Researcher: The target is an exonuclease domain-containing protein from Vibrionaceae.

Target sequence: MTKKNEKVHFSPNEICIIDVEATGLSPDSHPIEIAFLSLTDEEDSFLINPESVNYWTHWDGNAQDVHGISREECVENGISVYEAAQRLNNQLRGCLLISDAAGFDGWWIDVLFEAADLEQEFNVIDLADFVFGTGQDPAKMNEFFKFKEENTIPHRALADCKIIKDSAIKAGIFKEKYE

Starting minibinder: MSIEKLLGLSFYKRVEIDGEYVLLYVQFFKDGDKLKVKIQDVDDPDNVYVEEVTEEEMIDILFELAYH

Co-folded model of the target and the binder:
Amino acid sequence: MTKKNEKVHFSPNEICIIDVEATGLSPDSHPIEIAFLSLTDEEDSFLINPESVNYWTHWDGNAQDVHGISREECVENGISVYEAAQRLNNQLRGCLLISDAAGFDGWWIDVLFEAADLEQEFNVIDLADFVFGTGQDPAKMNEFFKFKEENTIPHRALADCKIIKDSAIKAGIFKEKYE
Amino acid sequence: MSIEKLLGLSFYKRVEIDGEYVLLYVQFFKDGDKLKVKIQDVDDPDNVYVEEVTEEEMIDILFELAYH
Repeated sequence: MTKKNEKVHFSPNEICIIDVEATGLSPDSHPIEIAFLSLTDEEDSFLINPESVNYWTHWDGNAQDVHGISREECVENGISVYEAAQRLNNQLRGCLLISDAAGFDGWWIDVLFEAADLEQEFNVIDLADFVFGTGQDPAKMNEFFKFKEENTIPHRALADCKIIKDSAIKAGIFKEKYE
Repeated sequence: MSIEKLLGLSFYKRVEIDGEYVLLYVQFFKDGDKLKVKIQDVDDPDNVYVEEVTEEEMIDILFELAYH
């Protein structure tokens, strides 16, 4: 019986960038768009219908000016909180999720799973934690932010994931191609 | 949202000090009954700042972190 790398290591298709758009920066904020992008370019994105949770009433017009997503669009085109949480678990169970702002993305994902009354079956870590935890040079984080700042950030979850991945590749954090 | 969930999360903030960027690592934790913030310079881990905070102060710090 051969040992499995999956017990202590992740394959490239099990490492995903995740990004969350939310209603604003408030204790009452909640997620409205989630996307992920694996290192092997598998991707998903969806809107979340806030009316699937009766106490999700926060909405910041300044945040809407940034991401361009109306509450009405989320109601019309979004999936329920339960469907969103199930979709994430089904696709990301056992994966390593990397966010460039994991304190916030992790917070909004916690809000989602609490509202769905489901257990989160994956972990979200910060890109900085990944860099340090894999023994890479901390200076790569400064290069990452420099490359990210060179982009016009659309503030839409999947497009932002692609910018994050590309910026991390330019900083030498990820390989351009995994074999 | 319960503050206990925030205690397990990692926050990073890039700040400019004297023309150079510094990456700060920010954590919230409990020390007995006291809620505290720990702020470290990633490139100088011996440069650590710890302070007791209220729940209101913790939320204020979090939203300041988000605005950069």

All structures and outcomes here come from prediction, not measurement.

Round one makes R14T and Q40I, both on binder strands. The starting design has no reliable placement, so their old contacts are unknown. Is this variant predicted to out-bind it?

Modeller: Yes, and it becomes the baseline. Thr14 hydrogen-bonds to target Asn142 and rests against Phe145, while Ile40 finds no lasting partner. Neither swap can be credited alone.

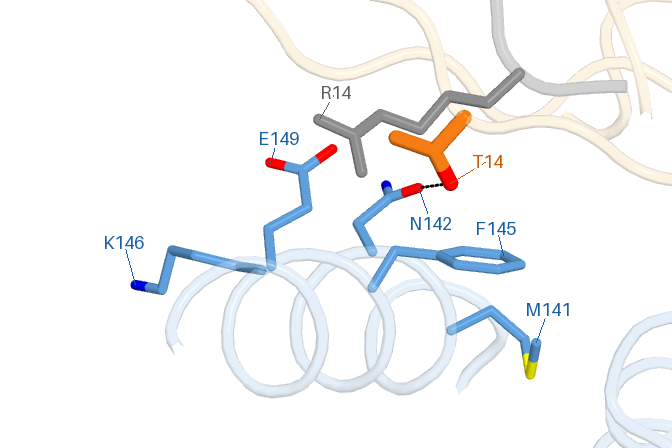
R14T near target Met141, Asn142, Phe145, Lys146 and Glu149, with the old side chain gray, the new orange and target residues blue. Dashes in these pictures mark polar contacts in a single prediction; the text follows the consensus of the predictions, so the two can differ.

Researcher: The binder's first strand places Leu9 against target Gly103 and Trp107. What would you expect L9V to do to binding?

Modeller: Probably weaken it greatly. The binder no longer settles convincingly. Glycine has no side chain, and valine may be too short to reach that recessed surface.

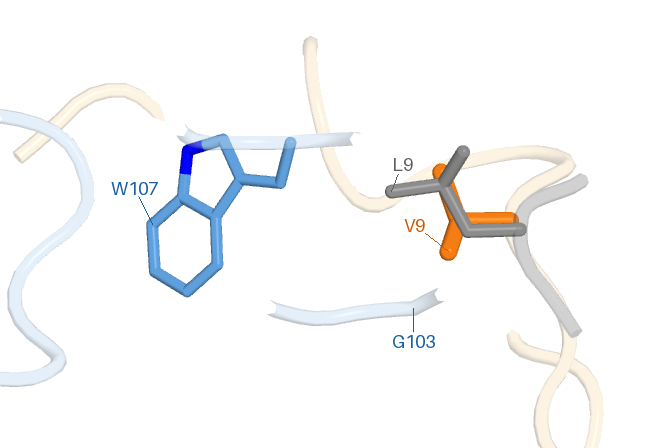
L9V overlaid on the baseline pose, beside target Gly103 and Trp107.

Researcher: Binder Asn47, on the fourth strand, has no consistent target contact. Is predicted binding worse or better with N47D?

Modeller: Neither, so the baseline stays. Aspartate also stays clear of the target, which probably makes its charge unimportant.

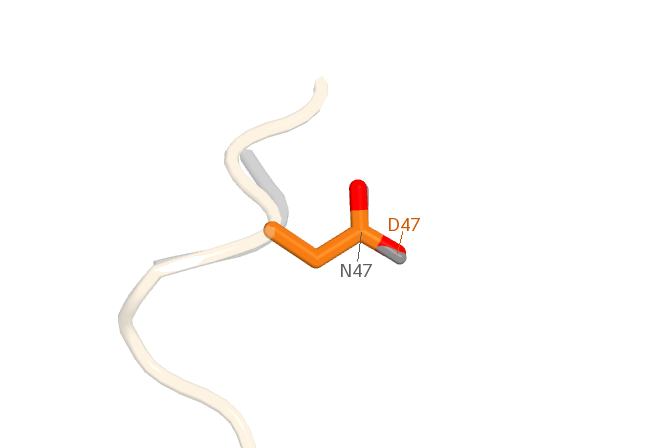
N47D, with no target residue close enough to draw.

Researcher: Next come F11Y, T14R, L23V and H68Q. On the strands, Phe11 contacts target Gly103 and Phe104, Thr14 meets Asn142 and Phe145, and Leu23 meets Phe132 and Met141. Terminal His68 has no regular partner. How is the modelled interaction altered?

Modeller: It is enhanced, and all four carry forward. Arg14 keeps threonine's contacts, reaches target Lys146 and forms a salt bridge with Glu149. Val23 sits against Met141, Asn142 and Phe145. Tyr11 keeps the old contacts, and Gln68 adds none. Arginine's reach and charge plausibly help, though its share isn't isolated.

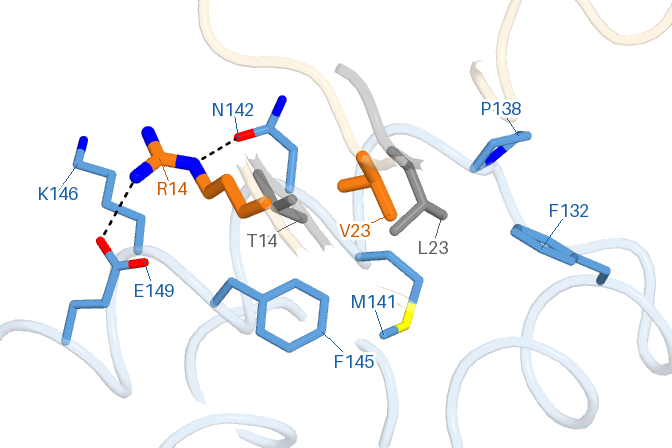
T14R and L23V among target Phe132, Pro138, Met141, Asn142, Phe145, Lys146 and Glu149.

Researcher: Asp43, in a binder loop, grazes target Pro138. Can D43E out-bind the baseline in the prediction?

Modeller: Yes, it can, and it is kept. Glutamate lies against target Pro138 and Ala139. Its extra methylene seems to add enough packing to outweigh the like charge of nearby Asp137.

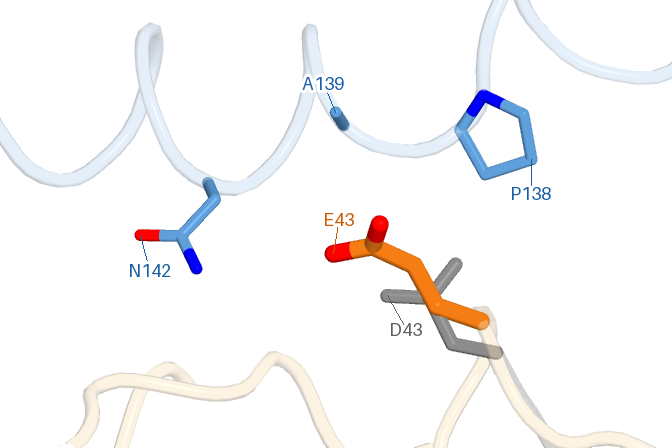
D43E beside target Pro138, Ala139 and Asn142.

Researcher: Leu62, on the binder's helix, presses against target Phe104. What do you expect L62A to do to binding?

Modeller: Probably weaken it sharply, so leucine stays. Alanine only brushes target Leu25 and Phe104. In this background, the lost hydrophobic bulk apparently goes uncompensated.

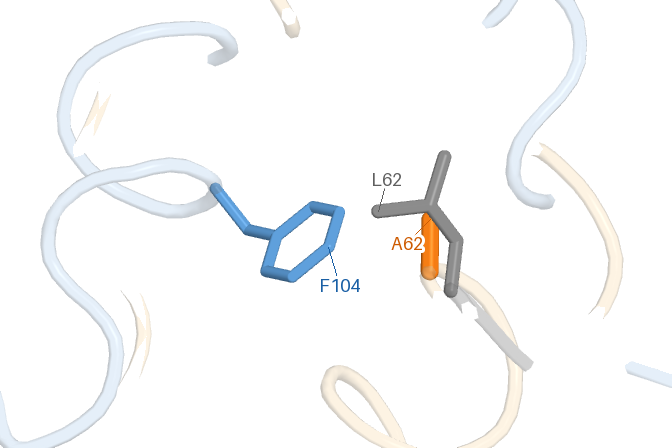
L62A beside target Phe104.

Researcher: Lys13, on the binder's first strand, holds no stable contact. Is modelled binding worse or better with K13T?

Modeller: Better, and it joins the baseline. Threonine just skims target Phe145, which hardly explains the gain. Its branched side chain may favor the strand conformation.

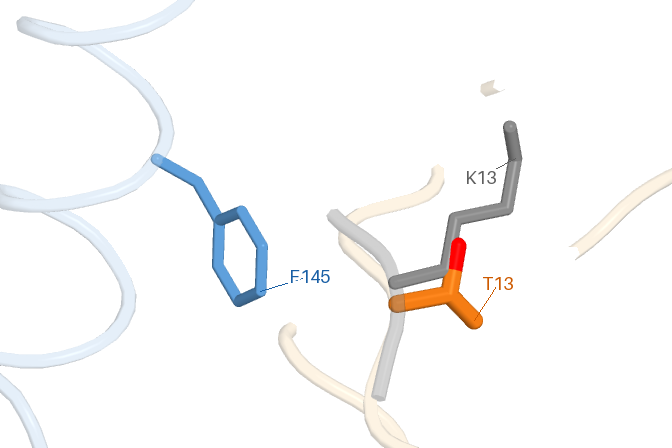
K13T near target Phe145.

Researcher: Now take Y11H, V23N and E43D. Tyr11 covers target Gly103 and Phe104, Val23 meets Met141, Asn142 and Phe145, and Glu43 meets Pro138 and Ala139. How does the predicted interaction change?

Modeller: It is greatly diminished. The binder shifts, His11 loses target Phe104, Asn23 keeps only a hydrogen bond to Asn142, and Asp43 leaves Pro138 and Ala139. Binder Tyr12 also loses Asp126, Asp129 and Phe132. New polar contacts seem a poor exchange for that packing.

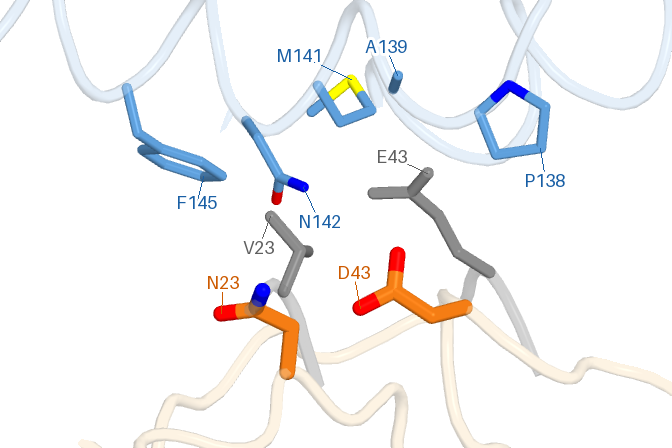
V23N and E43D near target Pro138, Ala139, Met141, Asn142 and Phe145.

Researcher: Leu65, on the binder's helix, leans on target Phe104. Is L65D predicted to out-bind the baseline?

Modeller: No, it falls far short, with no dependable placement. Burying a carboxylate against an aromatic ring is probably costly.

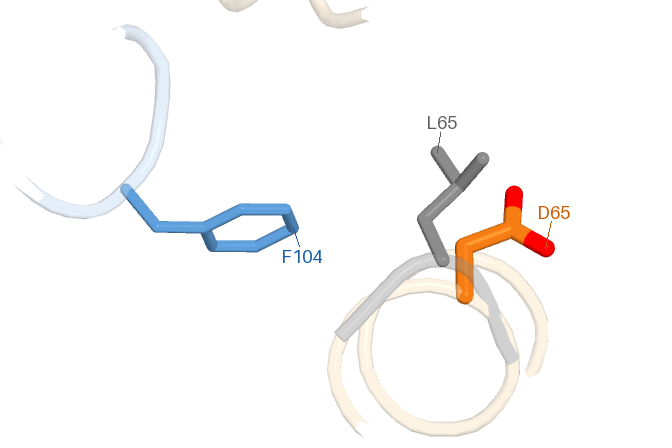
L65D beside target Phe104.

Researcher: The binder's Tyr25, on its second strand, has no persistent target contact. What should Y25K do to predicted binding?

Modeller: Probably nothing, and it isn't adopted. Lysine finds no partner either, suggesting this position lies outside the interface.

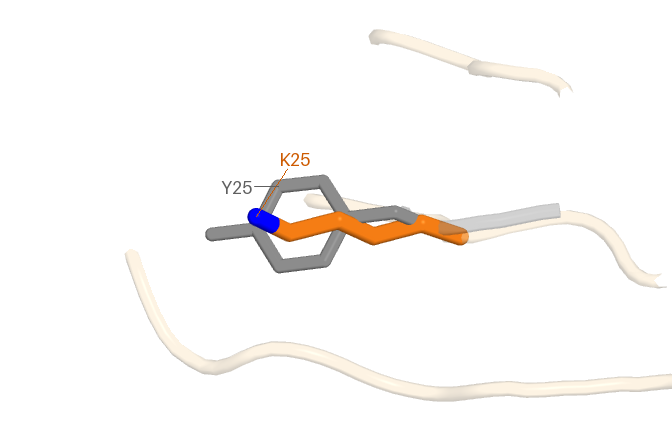
Y25K, with no target residue within drawing range.

Researcher: Consider S10R, V23F, E43M and F63V. Strand residue Ser10 grazes target Gly103, Val23 meets Met141, Asn142 and Phe145, Glu43 meets Pro138 and Ala139, and helix residue Phe63 contacts Leu25. Is predicted binding worse or better?

Modeller: Much worse. Arg10 pairs with target Asp129, but Phe23 moves to Phe132 and Pro138, Met43 keeps only Pro138, and Val63 scarcely reaches Leu25. Binder Arg14 loses its salt bridge, and Tyr21 its backbone hydrogen bond to target Asn142. The bulk at 23 may pry that region apart, though any of the four could contribute.

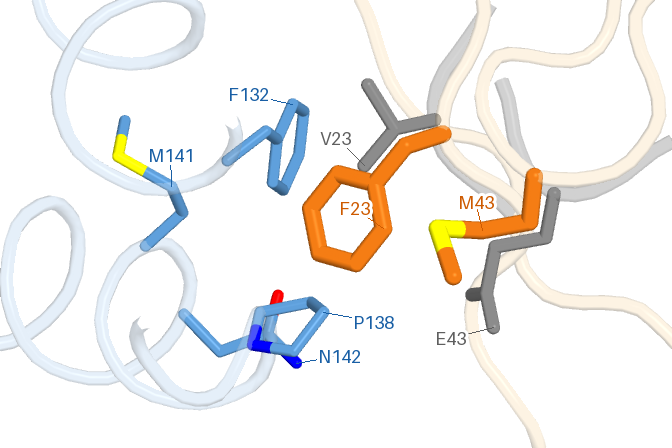
V23F and E43M, with the old binder overlaid on the new pose, near target Phe132, Pro138, Met141 and Asn142.

Researcher: Lys5, in the binder's opening loop, forms a salt bridge with target Glu114. How does K5D alter the modelled interaction?

Modeller: It leaves its strength about unaltered, so the baseline stands. The bridge disappears and aspartate lightly touches target Trp107. That ion pair apparently contributes little.

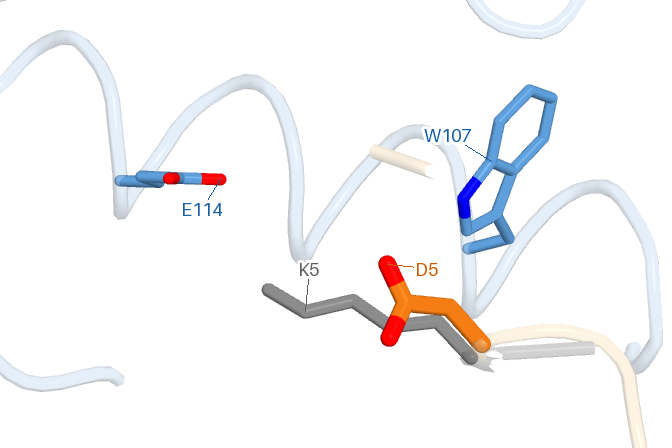
K5D near target Trp107 and Glu114.

Researcher: Combine K5D with Y11F and I39Y. Lys5 pairs with target Glu114, Tyr11 covers Gly103 and Phe104, and Ile39, on the third strand, has no steady partner. Can this out-bind the baseline in the model?

Modeller: Yes, and all three carry forward. Asp5 brushes target Trp107, Phe11 keeps the same neighbors, and Tyr39 stays off the target. K5D alone ties, so the gain probably involves the other swaps, but the contacts don't show how.

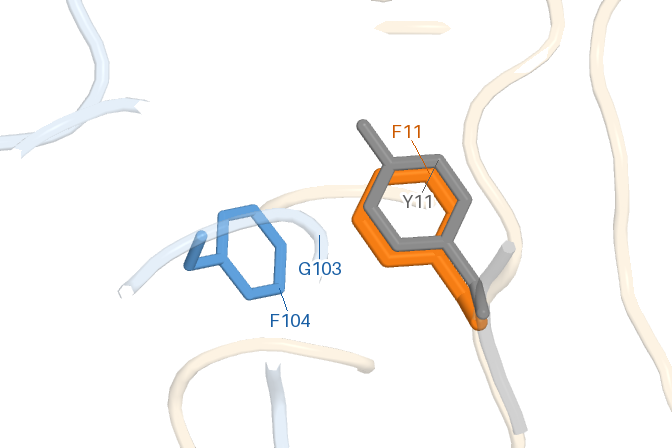
Y11F beside target Gly103 and Phe104.

Researcher: On the binder's helix, Ile59 has no regular contact and Leu62 presses on target Phe104. What would you expect I59Y with L62A to do to binding?

Modeller: Probably strengthen it, and both are kept. Tyr59 grazes target Leu25 and Pro27, and Ala62 grazes Leu25 and Phe104. Binder Met1 leaves target Val111, packs against Leu25 and forms backbone hydrogen bonds with Leu25 and Ser26. This rearrangement may offset the smaller side chain that is so costly in round six, although the baseline has also changed since then.

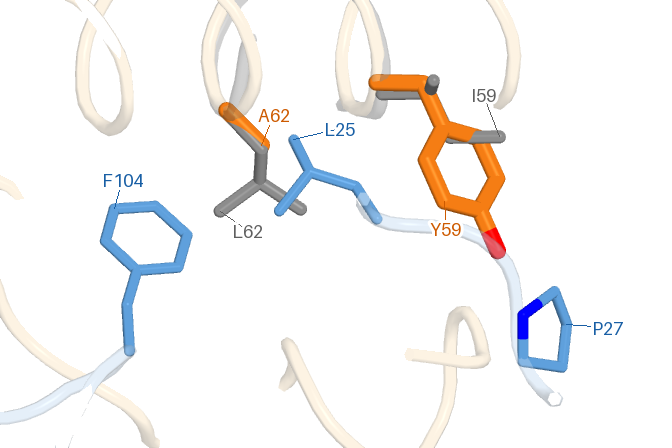
L62A and I59Y near target Leu25, Pro27 and Phe104.

Researcher: Binder Leu9 now rests on target Gly103, and Phe63 on Leu25. Is predicted binding worse or better with L9I and F63R?

Modeller: Neither, so the baseline remains. Both contacts survive, and binder Asp5 gains a hydrogen bond to target Trp107. Isoleucine retains bulk that valine lacks, and arginine's long stem may stand in for the ring.

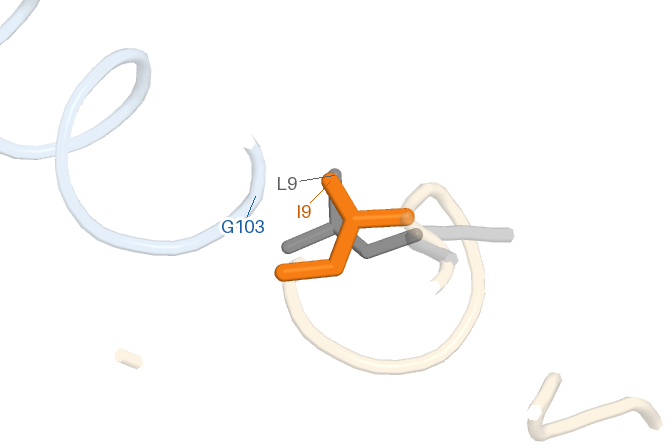
L9I beside target Gly103.

Researcher: Take L9I, R14Q and A62P. Leu9 meets target Gly103, Arg14 engages Asn142, Phe145, Lys146 and Glu149, and Ala62 brushes Leu25 and Phe104. How is the predicted interaction altered?

Modeller: It is severely diminished. Ile9 and Pro62 both reach target Phe104, and Gln14 holds Asn142 and Phe145 but loses Lys146 and Glu149. Binder Phe11, Tyr12 and Phe63 also shed contacts. L9I is tolerated alongside F63R, so the likelier causes are the lost salt bridge or proline distorting the helix.

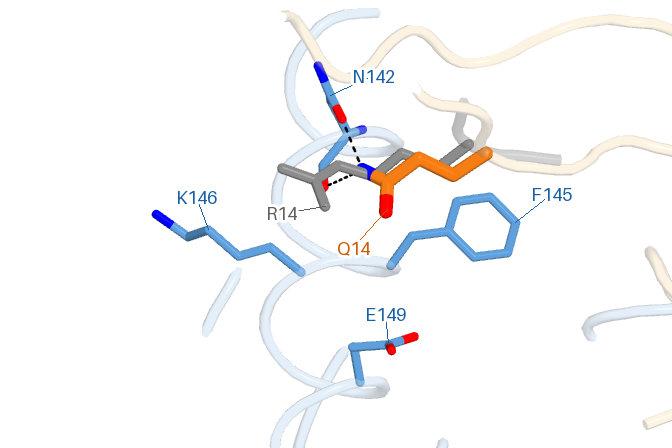
R14Q near target Asn142, Phe145, Lys146 and Glu149.

Researcher: The binder's terminal Gln68 skims target Phe145 and Lys148. Is Q68I predicted to out-bind the baseline?

Modeller: No, it falls short. Isoleucine only grazes target Lys148, and binder Met1 loses its packing against Leu25. An exposed end may suit a polar residue, but these faint contacts explain little.

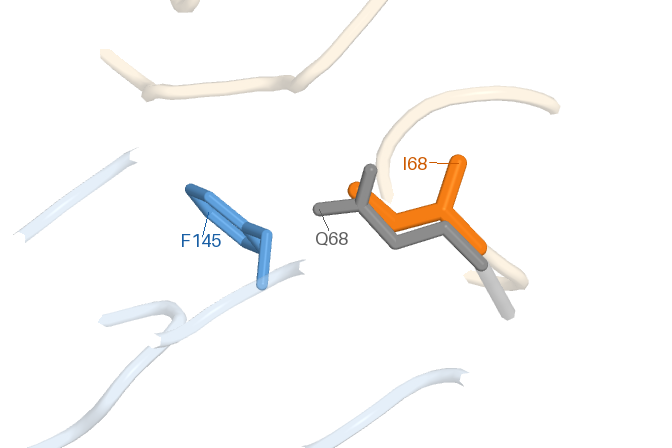
Q68I near target Phe145.

Researcher: Which design is best overall?

Modeller: The baseline from round fourteen, which has a confident modelled interface and is predicted to bind far better than the start. It carries K5D, K13T, L23V, I39Y, Q40I, D43E, I59Y, L62A and H68Q.

Final sequence: MSIEDLLGLSFYTRVEIDGEYVVLYVQFFKDGDKLKVKYIDVEDPDNVYVEEVTEEEMYDIAFELAYQ

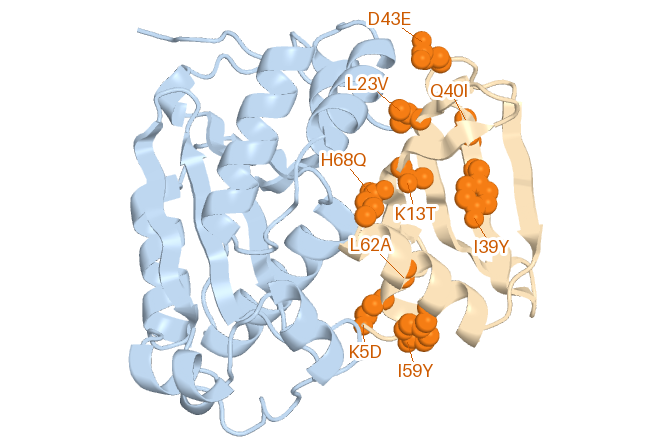
The final complex, with the target pale blue, the binder pale orange and side chains differing from the start as orange spheres.

Researcher: What does this target want from a binder?

Modeller: The predictions favor covering two patches. Around target Leu25, Gly103, Phe104 and Trp107, they favor hydrophobic binder residues: Met1, a leucine-sized side chain at 9, an aromatic at 11, Leu65 and a long or bulky residue at 63. Alanine at 62 is favored only in the later background with Tyr59.

From target Asp126 to Glu149, they favor mixed chemistry. Binder Tyr12 packs against target Phe132 and Phe145 while hydrogen-bonding to Asp129, and Arg14 reaches Asn142 and Glu149. Compact, nonpolar Val23 fits against target Met141 and Phe145, and Glu43 reaches Pro138 and Ala139. The predictions also prefer threonine to lysine at binder position 13, and glutamine to isoleucine at 68.

They disfavor valine at 9 and aspartate at 65. On weaker evidence from combined swaps, they also disfavor histidine at 11, glutamine at 14, asparagine or phenylalanine at 23, and proline in the helix.